Designing a minibinder against 2-polyprenyl-6-hydroxyphenol methylase

A binder for this site has to satisfy several kinds of chemistry with one small fold. The target, 2-polyprenyl-6-hydroxyphenol methylase from Pseudomonadota, presents a strand whose backbone can make hydrogen bonds, helices that mix nonpolar side chains with lysines, and loops bearing both polar and aromatic groups. Covering nonpolar surface is generally favorable, but any polar group taken out of water along the way needs a new partner.

The target sequence: MTATDFDKLAKIYDAEKTSPWNDLYERPNSIELMGDVKGLTVLDAGCGGGKHCADLLAKGANVHGFDMSEKMLAFAEEALGDRVSLKKANLAEPLPYEDTQFDRILCALALHYVEHWQTPLSEFHRLLKPGGEVVISTHHPFMDHELAGGENYFAHTLIEDSWDKPDGTLYVRYWRRPLTQMFEEIKAAGLQIDRIKEPMPLPETEAQFPNAYKKLTTQPRFIFLVLKKPN

The starting minibinder, 76 residues long: MSPDDMTPDDVEELAREAFSGDEPPNWVVVMKLPGDEKKYAVQMTDSQLDDFDVEHPNVEVLGPNDAFDLEDVDFD

Backbone model:
């Protein structure tokens, strides 16, 4: 991305606009599940514009991040500078890190774009120290089942659809899969499921974003997994 | 706006192309088309943004690219 391309995008992208699903629901909960990371070496796998990286830095971690989007990495670099180690990498391919390099890995809202989880999960296993943990947030299979029209829960298929709303049209594309497939792929990668969480948004969401709050507190939307590398 | 302004069919094609390759569609772009009261939200790759005129006055670029985050996008 050239300097001119970054300058154009920076003029219209509002990184400070609050997204209740990301800022008041996903990120607070995934960061909480990362636990006490002070002094630990951690990886933000699919770091985007660096909001999770910033939170992990604030908690005292030594933070690494990667994303496939050069534009997203440019925003992360602008926000964080040399306080984080950033690389371009594809979550679906071998990752440019050493065996057993990380105490913990965060992979927030990225895996539903990946058809086969075997590669990223096997790489997380390789990259983790023994006893290390991965925190994953992704689409809940029950949400994706609803989005597919309530048909064939057990399918591993691409959702490609347009959702007409009174005020606009939303185009969507995700890989849906049932819980059992997620668990079998995790097991095949040598990781153990330590915790499964379906957490609530921050309480202030109700006053600021009442419609989002109602949906997030009454319907399954994201599923959170804490996975552990044995020993 | 240019005489080659996007149509709803163009938006559908753009959305379909975002998912046809290896590049992740990490960006959410909200746009209003000429002569249409509704807005359109599409996911785009870095490469699509390079080809797309992001300085268009009816274009808003959002991130992160979660589809349910788009339900809270202000279309009005």
């Amino acid at each position: 991305m050239t300097a001119t391309d970054f300058d154009k995008l920076a003029k219209i992208y509002d990184a400070e606009k609050t997204s209740p699903w990301n800022d008041l629901y996903e990120r607070p909960n995934s960061i909480e599940l990362m636990g006490d990371v002070k002094g630990l070496t951690v990886l933000d796998a699919g770091c985007g514009g660096g909001k999770h990286c910033a939170d992990l830095l604030a908690k005292g971690a030594n933070v690494h991040g990667f994303d496939m989007s050069e534009k997203m990495l440019a925003f992360a670099e602008e926000a964080l500078g040399d306080r984080v180690s950033l690389k371009k990498a594809n979550l679906a391919e071998p990752l440019p890190y050493e065996d057993t390099q990380f105490d913990r890995i965060l992979c927030a809202l990225a895996l539903h774009y990946v058809e086969h989880w075997q590669t990223p999960l096997s790489e997380f296993h390789r990259l983790l120290k023994p006893g290390g943990e991965v925190v994953i947030s992704t689409h809940h299979p029950f949400m994706d089942h609803e989005l597919a029209g309530g048909e064939n829960y057990f399918a591993h298929t691409l959702i490609e659809d347009s959702w007409d709303k009174p005020d606009g049209t939303l185009y969507v594309r995700y890989w849906r899969r049932p819980l059992t497939q997620m668990f079998e792929e995790i097991k095949a990668a040598g990781l153990q499921i330590d915790r499964i969480k379906e957490p609530m948004p921050l309480p202030e969401t109700e006053a600021q974003f009442p419609n989002a709050y109602k949906k997030l507190t009454t319907q399954p939307r994201f599923i959170f997994l804490v996975l552990k590398k044995p020993n | 706006m240019s005489p080659d302004d996007m149509t709803p069919d163009d938006v559908e094609e753009l959305a379909r192309e975002a998912f046809s390759g290896d590049e992740p569609p990490n960006w959410v772009v909200v746009m209003k088309l000429p002569g249409d009261e509704k807005k359109y939200a599409v996911q785009m790759t870095d490469s699509q943004l390079d080809d797309f005129d992001v300085e268009h006055p009816n274009v808003e670029v959002l991130g992160p690219n979660d589809a349910f985050d788009l339900e809270d996008v202000d279309f009005d």

All structures here are computed, and every verdict on binding comes from a prediction about the interface, not from a measurement.

In the starting model, the binder's second strand pairs with the target, its Lys39 and Ala41 making backbone hydrogen bonds to the stretch from target Thr169 to Tyr171. The binder's first helix lies over target Tyr171 and Arg173. Binder Trp27 sits among target Leu9, Tyr13, Lys71, Met72 and Phe75, while the binder's acidic C-terminal loop runs past target Pro20, Trp21 and Lys215. Each trial edits the best design so far, called the reference, and is compared with it. Edits always name binder residues.

1. F19R and S20E place opposite charges side by side in the first helix. In the starting design, Phe19 rests against target Arg173, and Ser20 has no lasting contact with the target. The pair is predicted to be damaging, and the reference stays. The variant cannot be placed reliably, so its contacts are unknown. Replacing an aromatic ring with a positive charge beside a target arginine is a plausible cause, although the effect of S20E cannot be separated out.

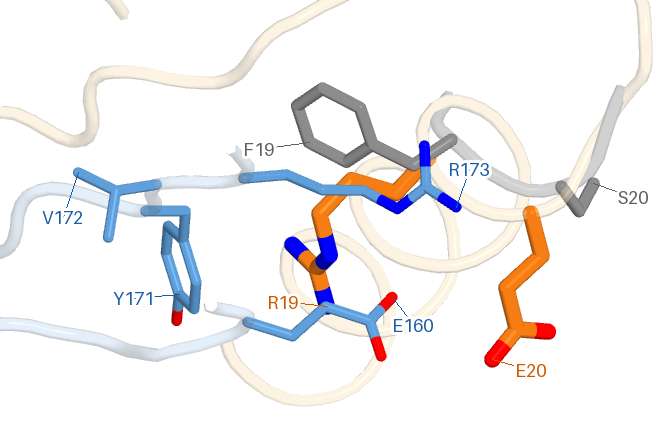
F19R and S20E, with the variant laid onto the reference pose, showing old side chains in gray, new ones in orange, and target Glu160, Tyr171, Val172 and Arg173 in blue. In every panel, a dashed line is a polar contact in that particular model; the text counts only contacts that most of the models share.

2. E12K reverses a charge in the first helix, where Glu12 lies against target Tyr171, and E55Q neutralizes a loop residue that has no steady partner on the target. This variant is predicted to bind worse, and neither edit is kept. No dependable pose emerges. The lysine may disturb the helix's fit over the tyrosine, or the loss of negative charge may matter more generally.

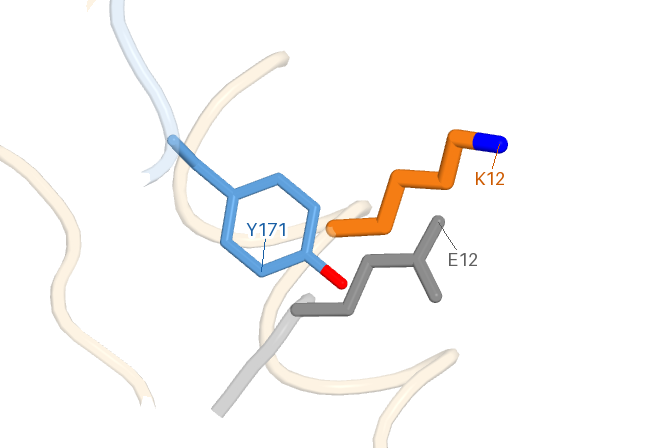
E12K beside target Tyr171.

3. D69Y puts an aromatic ring into the C-terminal loop in place of an aspartate that hydrogen-bonds to target Asn22. The edit is predicted to be tolerated, with no gain, so the reference retains Asp69. The variant's position on the target is uncertain, leaving it unclear whether the hydrogen bond is dispensable or the tyrosine makes up for it.

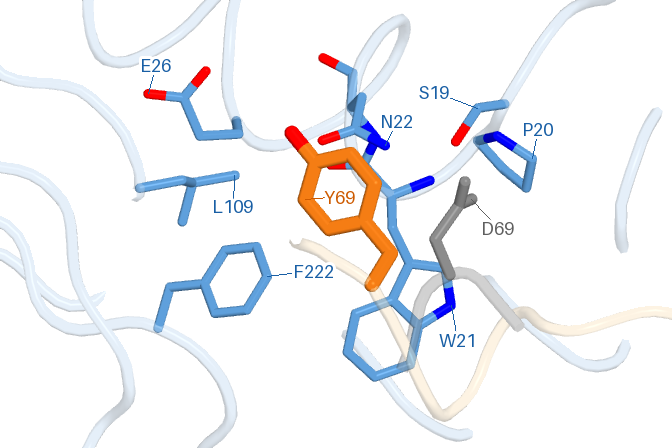
D69Y, with the variant laid onto the reference pose, among target residues including Pro20, Trp21, Asn22 and Phe222.

4. H56D makes a loop position acidic, replacing a histidine with no consistent target contact. The design is predicted to bind better and becomes the reference. Asp56 has no steady target contact either, but the pose shifts. Binder Gln43 gains a backbone hydrogen bond with target Tyr171, binder Phe19 meets target Val172, and binder Lys38 meets target Asp167. Meanwhile, binder Asp46 loses its packing against target Ser69 and its hydrogen bonds to the neighboring backbone. The benefit seems indirect, perhaps arising from longer strand pairing, though the contacts do not show how the edit causes the shift.

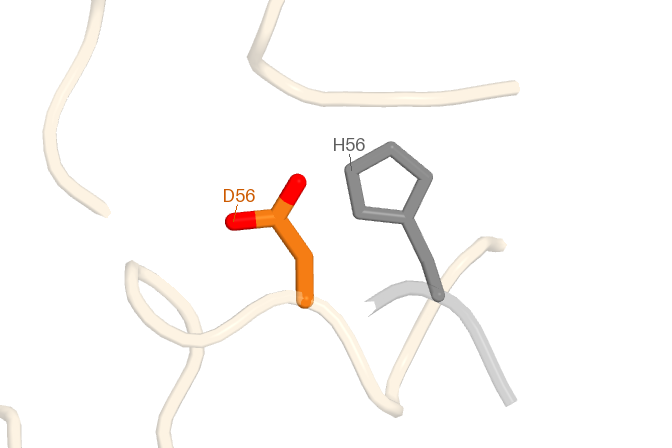
H56D, with no target residue near enough to be drawn.

5. Y40Q and V42Q put two glutamines on the second strand, where Tyr40 leans on target Thr169 and Val42 on target Tyr171. Together they are predicted to be severely damaging and are dropped. The model offers no trustworthy placement for the variant. Tyrosine and valine both favor strand structure and supply nonpolar surface, so flexible polar replacements probably weaken the packing, the strand itself, or both. The share of each edit is unknown.

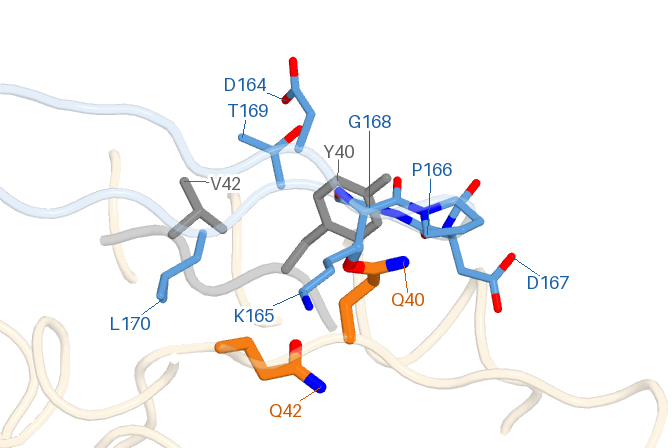
Y40Q and V42Q alongside the target segment from Asp164 to Leu170.

6. A41F and V61I enlarge two nonpolar side chains. Ala41 bonds through its backbone to target Thr169 and Tyr171 and touches target Leu170, while Val61, on the third strand, touches target Ile12. The variant is predicted to bind worse, so the reference stands. Phe41 keeps the alanine's contacts, and Ile61 reaches target Tyr13 as well as Ile12. However, binder Leu70 leaves target Gly168 and Leu170 for Lys165, and binder Asp66 stops packing against target Tyr13. One reading is that the added bulk displaces the binder's own C-terminal loop.

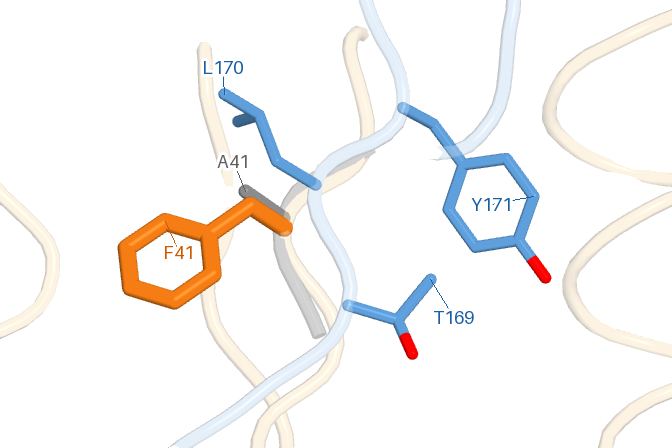
A41F next to target Thr169, Leu170 and Tyr171.

7. Q43V and L70R alter residues at either end of the paired strands. Gln43 makes a backbone hydrogen bond with target Tyr171, lies against Val172, and bonds through its side chain to the backbone of target Arg173. Binder Leu70 covers target Gly168 and Leu170. The combination is predicted to be damaging and is not carried forward. Its pose is too uncertain for contacts to be read. Valine cannot make a side-chain hydrogen bond, and arginine brings charge to a nonpolar contact, so either edit could be responsible.

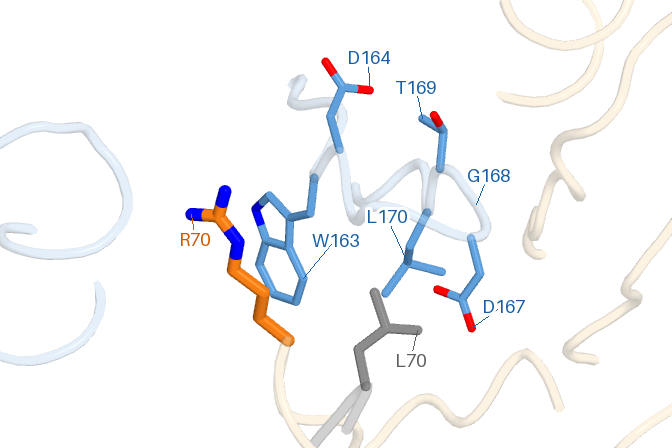
L70R near target residues including Asp167, Gly168 and Leu170.

8. V61I now comes alone, adding one carbon to the side chain that touches target Ile12. It is predicted to be tolerated but no better, and Val61 stays. Ile61 still contacts target Ile12, and binder Asp66 again loses its packing against target Tyr13. Because the reference is the same as in trial 6, the damage there probably traces to A41F, either by itself or in combination with V61I.

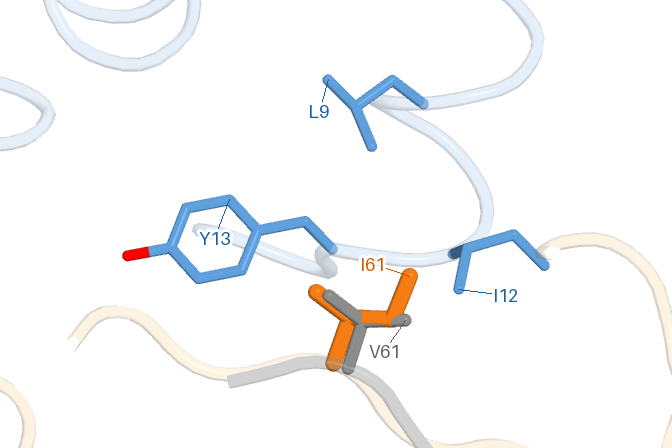
V61I with target Leu9, Ile12 and Tyr13.

9. E55D shortens a loop glutamate that only grazes target Ile12, and L70F replaces the leucine covering target Gly168 and Leu170. The pair is predicted to be advantageous, and both edits enter the reference. The new residues keep the same partners, but contacts change along the C-terminal loop. Binder Asn65 gains hydrogen bonds to target His112 and Tyr113, binder Asp66 trades target Tyr13 for Ser19, and binder Ala67 leaves target Trp21. A broad ring that preserves the nonpolar character of position 70 may seat the loop better, though E55D could also contribute.

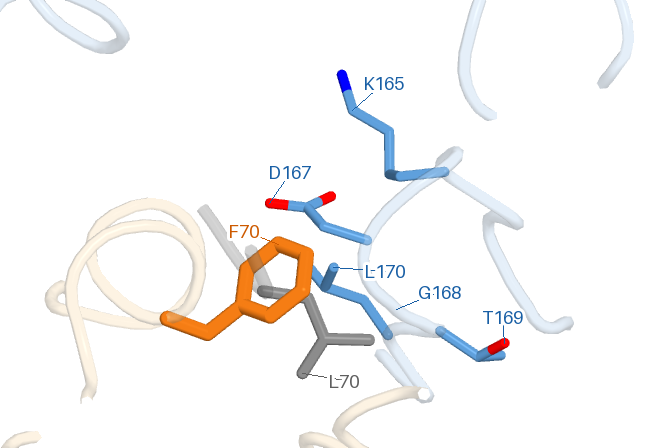
L70F with target Lys165, Asp167, Gly168, Thr169 and Leu170.

10. D46E lengthens an acidic side chain in the second helix, where Asp46 lies against target Lys71. The result is predicted to bind worse, so the aspartate remains. Glu46 keeps the lysine contact and adds a hydrogen bond to target Ser69. Elsewhere, binder Phe68 meets target His139, and binder Asn26 loses its packing against target Ser69. The longer side chain may compete with Asn26 for that serine, which would illustrate how a new hydrogen bond can cost more than it returns.

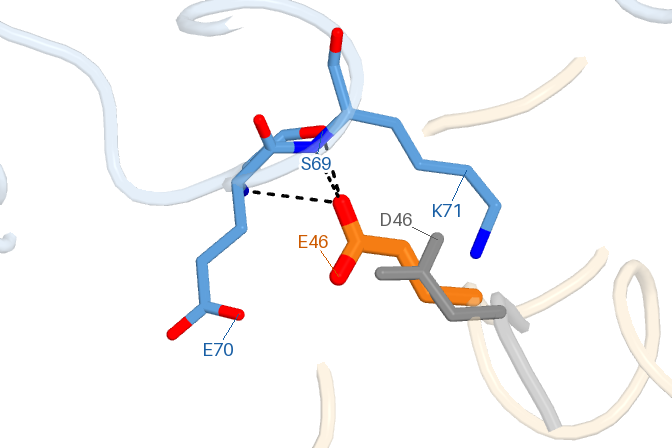
D46E beside target Ser69, Glu70 and Lys71.

11. D66E makes the same extension in the C-terminal loop, where Asp66 hydrogen-bonds to target Ser19 and Asn22. Here it is predicted to be advantageous, and the variant becomes the reference. Glu66 hydrogen-bonds to target Tyr13 while resting against Ser19, and binder Lys39 gains contact with target Asp167. Aspartate also bonded to that tyrosine before trial 9, so the extra carbon may help by letting one side chain engage both tyrosine and serine from the loop's present position.

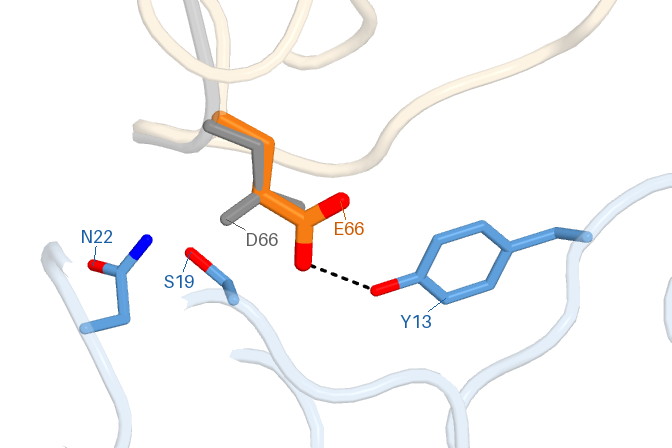
D66E among target Tyr13, Ser19 and Asn22.

12. N26A removes the amide from a first-strand residue that sits against target Ser69. The edit is predicted to be damaging, and Asn26 is retained. Ala26 scarcely reaches the serine. Binder Phe19 loses target Val172, and binder Lys39 loses its packing and salt bridge with target Asp167. New hydrogen bonds from binder Pro8, Gln43 and Asp46 apparently do not compensate. As in trial 10, a poorer outcome accompanies loss of packing between position 26 and target Ser69, suggesting that this contact helps position the binder.

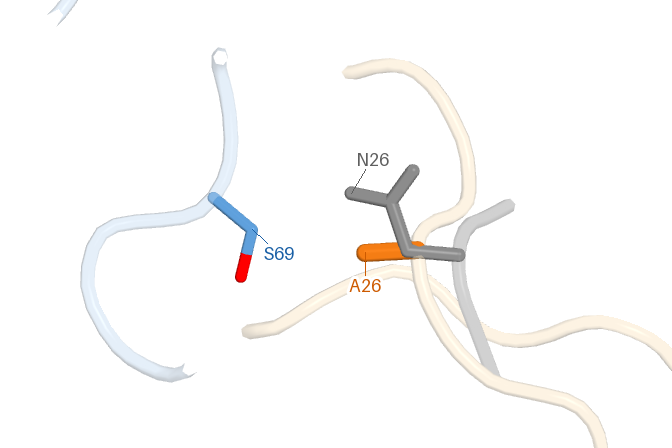
N26A next to target Ser69.

13. P25L replaces a loop proline with no steady target contact, and E60Y replaces a third-strand glutamate that forms a salt bridge with target Lys17. With both, the design is predicted to bind better and takes over as the reference. Leu25 lies against target Arg173, whereas Tyr60 only brushes target Ile12. Binder Phe19 gains target Tyr171, and binder Leu49 and Val54 gain target Leu9, while binder Trp27 loses target Tyr13 and binder Lys39 loses its packing and salt bridge with target Asp167. Added nonpolar packing plausibly outweighs the lost salt bridges, but neither edit can be credited alone.

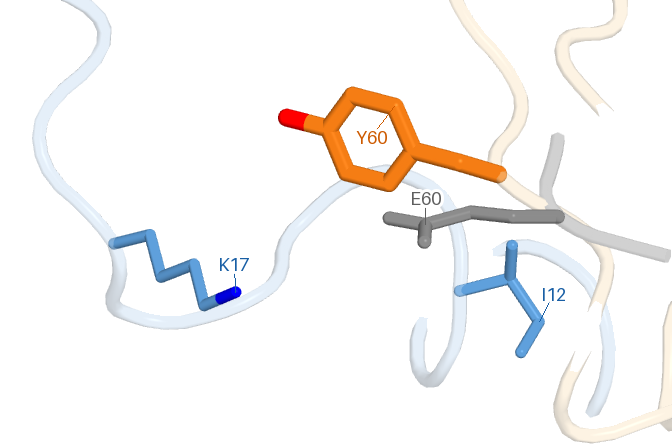
E60Y with target Ile12 and Lys17.

14. P64I replaces a loop proline that rests against target Tyr113 and hydrogen-bonds to it through the backbone. This edit is predicted to be advantageous and joins the reference. Ile64 preserves both interactions, while binder Glu66 gains a salt bridge with target Lys51 and binder Val42 gains packing against target Tyr171. Removing the proline ring may let the loop settle more favorably while keeping a nonpolar side chain on target Tyr113.

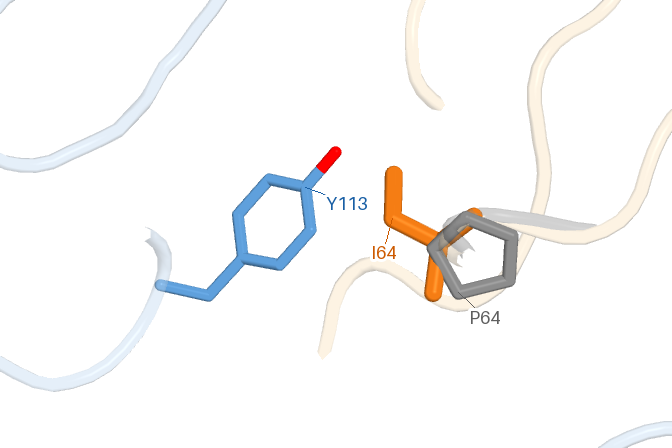
P64I beside target Tyr113.

15. E71H and D72V remove two negative charges from the C-terminal loop. Glu71 touches and hydrogen-bonds to target Asn211 and forms a salt bridge with target Lys215, while Asp72 touches target Pro20. The pair is predicted to be tolerated without improving on the reference, and is not kept. His71 still touches target Asn211 and now hydrogen-bonds to target Asp167, and Val72 contacts target Phe209 as well as Pro20. These gains may roughly balance the glutamate's lost interactions.

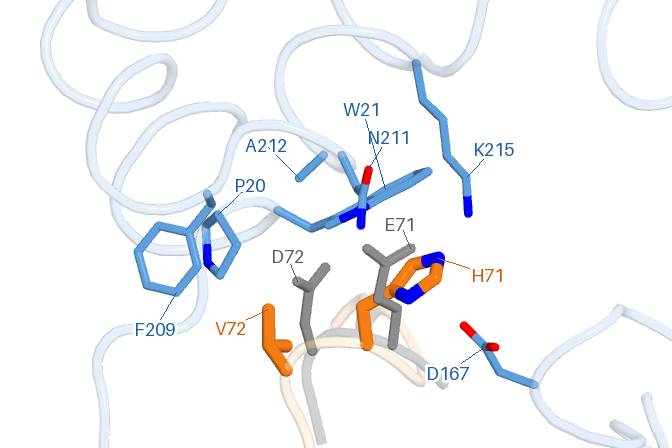
E71H and D72V among target residues including Pro20, Asp167, Phe209, Asn211 and Lys215.

The best design overall is the reference from trial 14, carrying P25L, E55D, H56D, E60Y, P64I, D66E and L70F. It is predicted to bind far better than the starting design, and its interface is modelled with confidence.

The final sequence: MSPDDMTPDDVEELAREAFSGDEPLNWVVVMKLPGDEKKYAVQMTDSQLDDFDVDDPNVYVLGINEAFDFEDVDFD

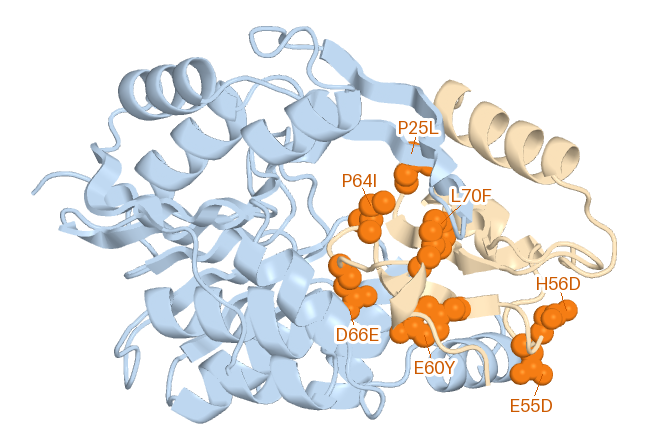
The whole final complex, with the target in pale blue, the binder in pale orange, and side chains that differ from the start as orange spheres.

Against this target, the predictions favor a binder strand that pairs with target Thr169 to Tyr171 and is surrounded by nonpolar packing. On the binder, that means a small Ala41 between the strand-favoring Tyr40 and Val42, with Gln43 offering an amide to the backbone of target Arg173. Binder Val11, Glu12, Ala15 and Phe19 cover target Tyr171, and binder Leu25 joins Phe19 on target Arg173. On another part of the site, the models favor binder Asn26 against target Ser69 and the short Asp46 beside target Lys71. Binder Trp27 stays against target Met72 and Phe75, although no trial tests it.

In the binder's loops, the predictions favor a nonpolar Ile64 on target Tyr113, the longer acid Glu66 reaching target Tyr13 and Lys51, and a nonpolar residue such as Phe70 over target Gly168 and Leu170. Binder Asp56 is favored without any steady contact of its own, while positions 61, 69, 71 and 72 accept the replacements tried. The predictions argue most strongly against glutamines at binder positions 40 and 42 together, and also against trimming Asn26 or lengthening Asp46. With less certainty, because these edits come only in pairs, they discourage bulk at position 41, loss of the amide at 43, and positive charge at 12, 19 or 70.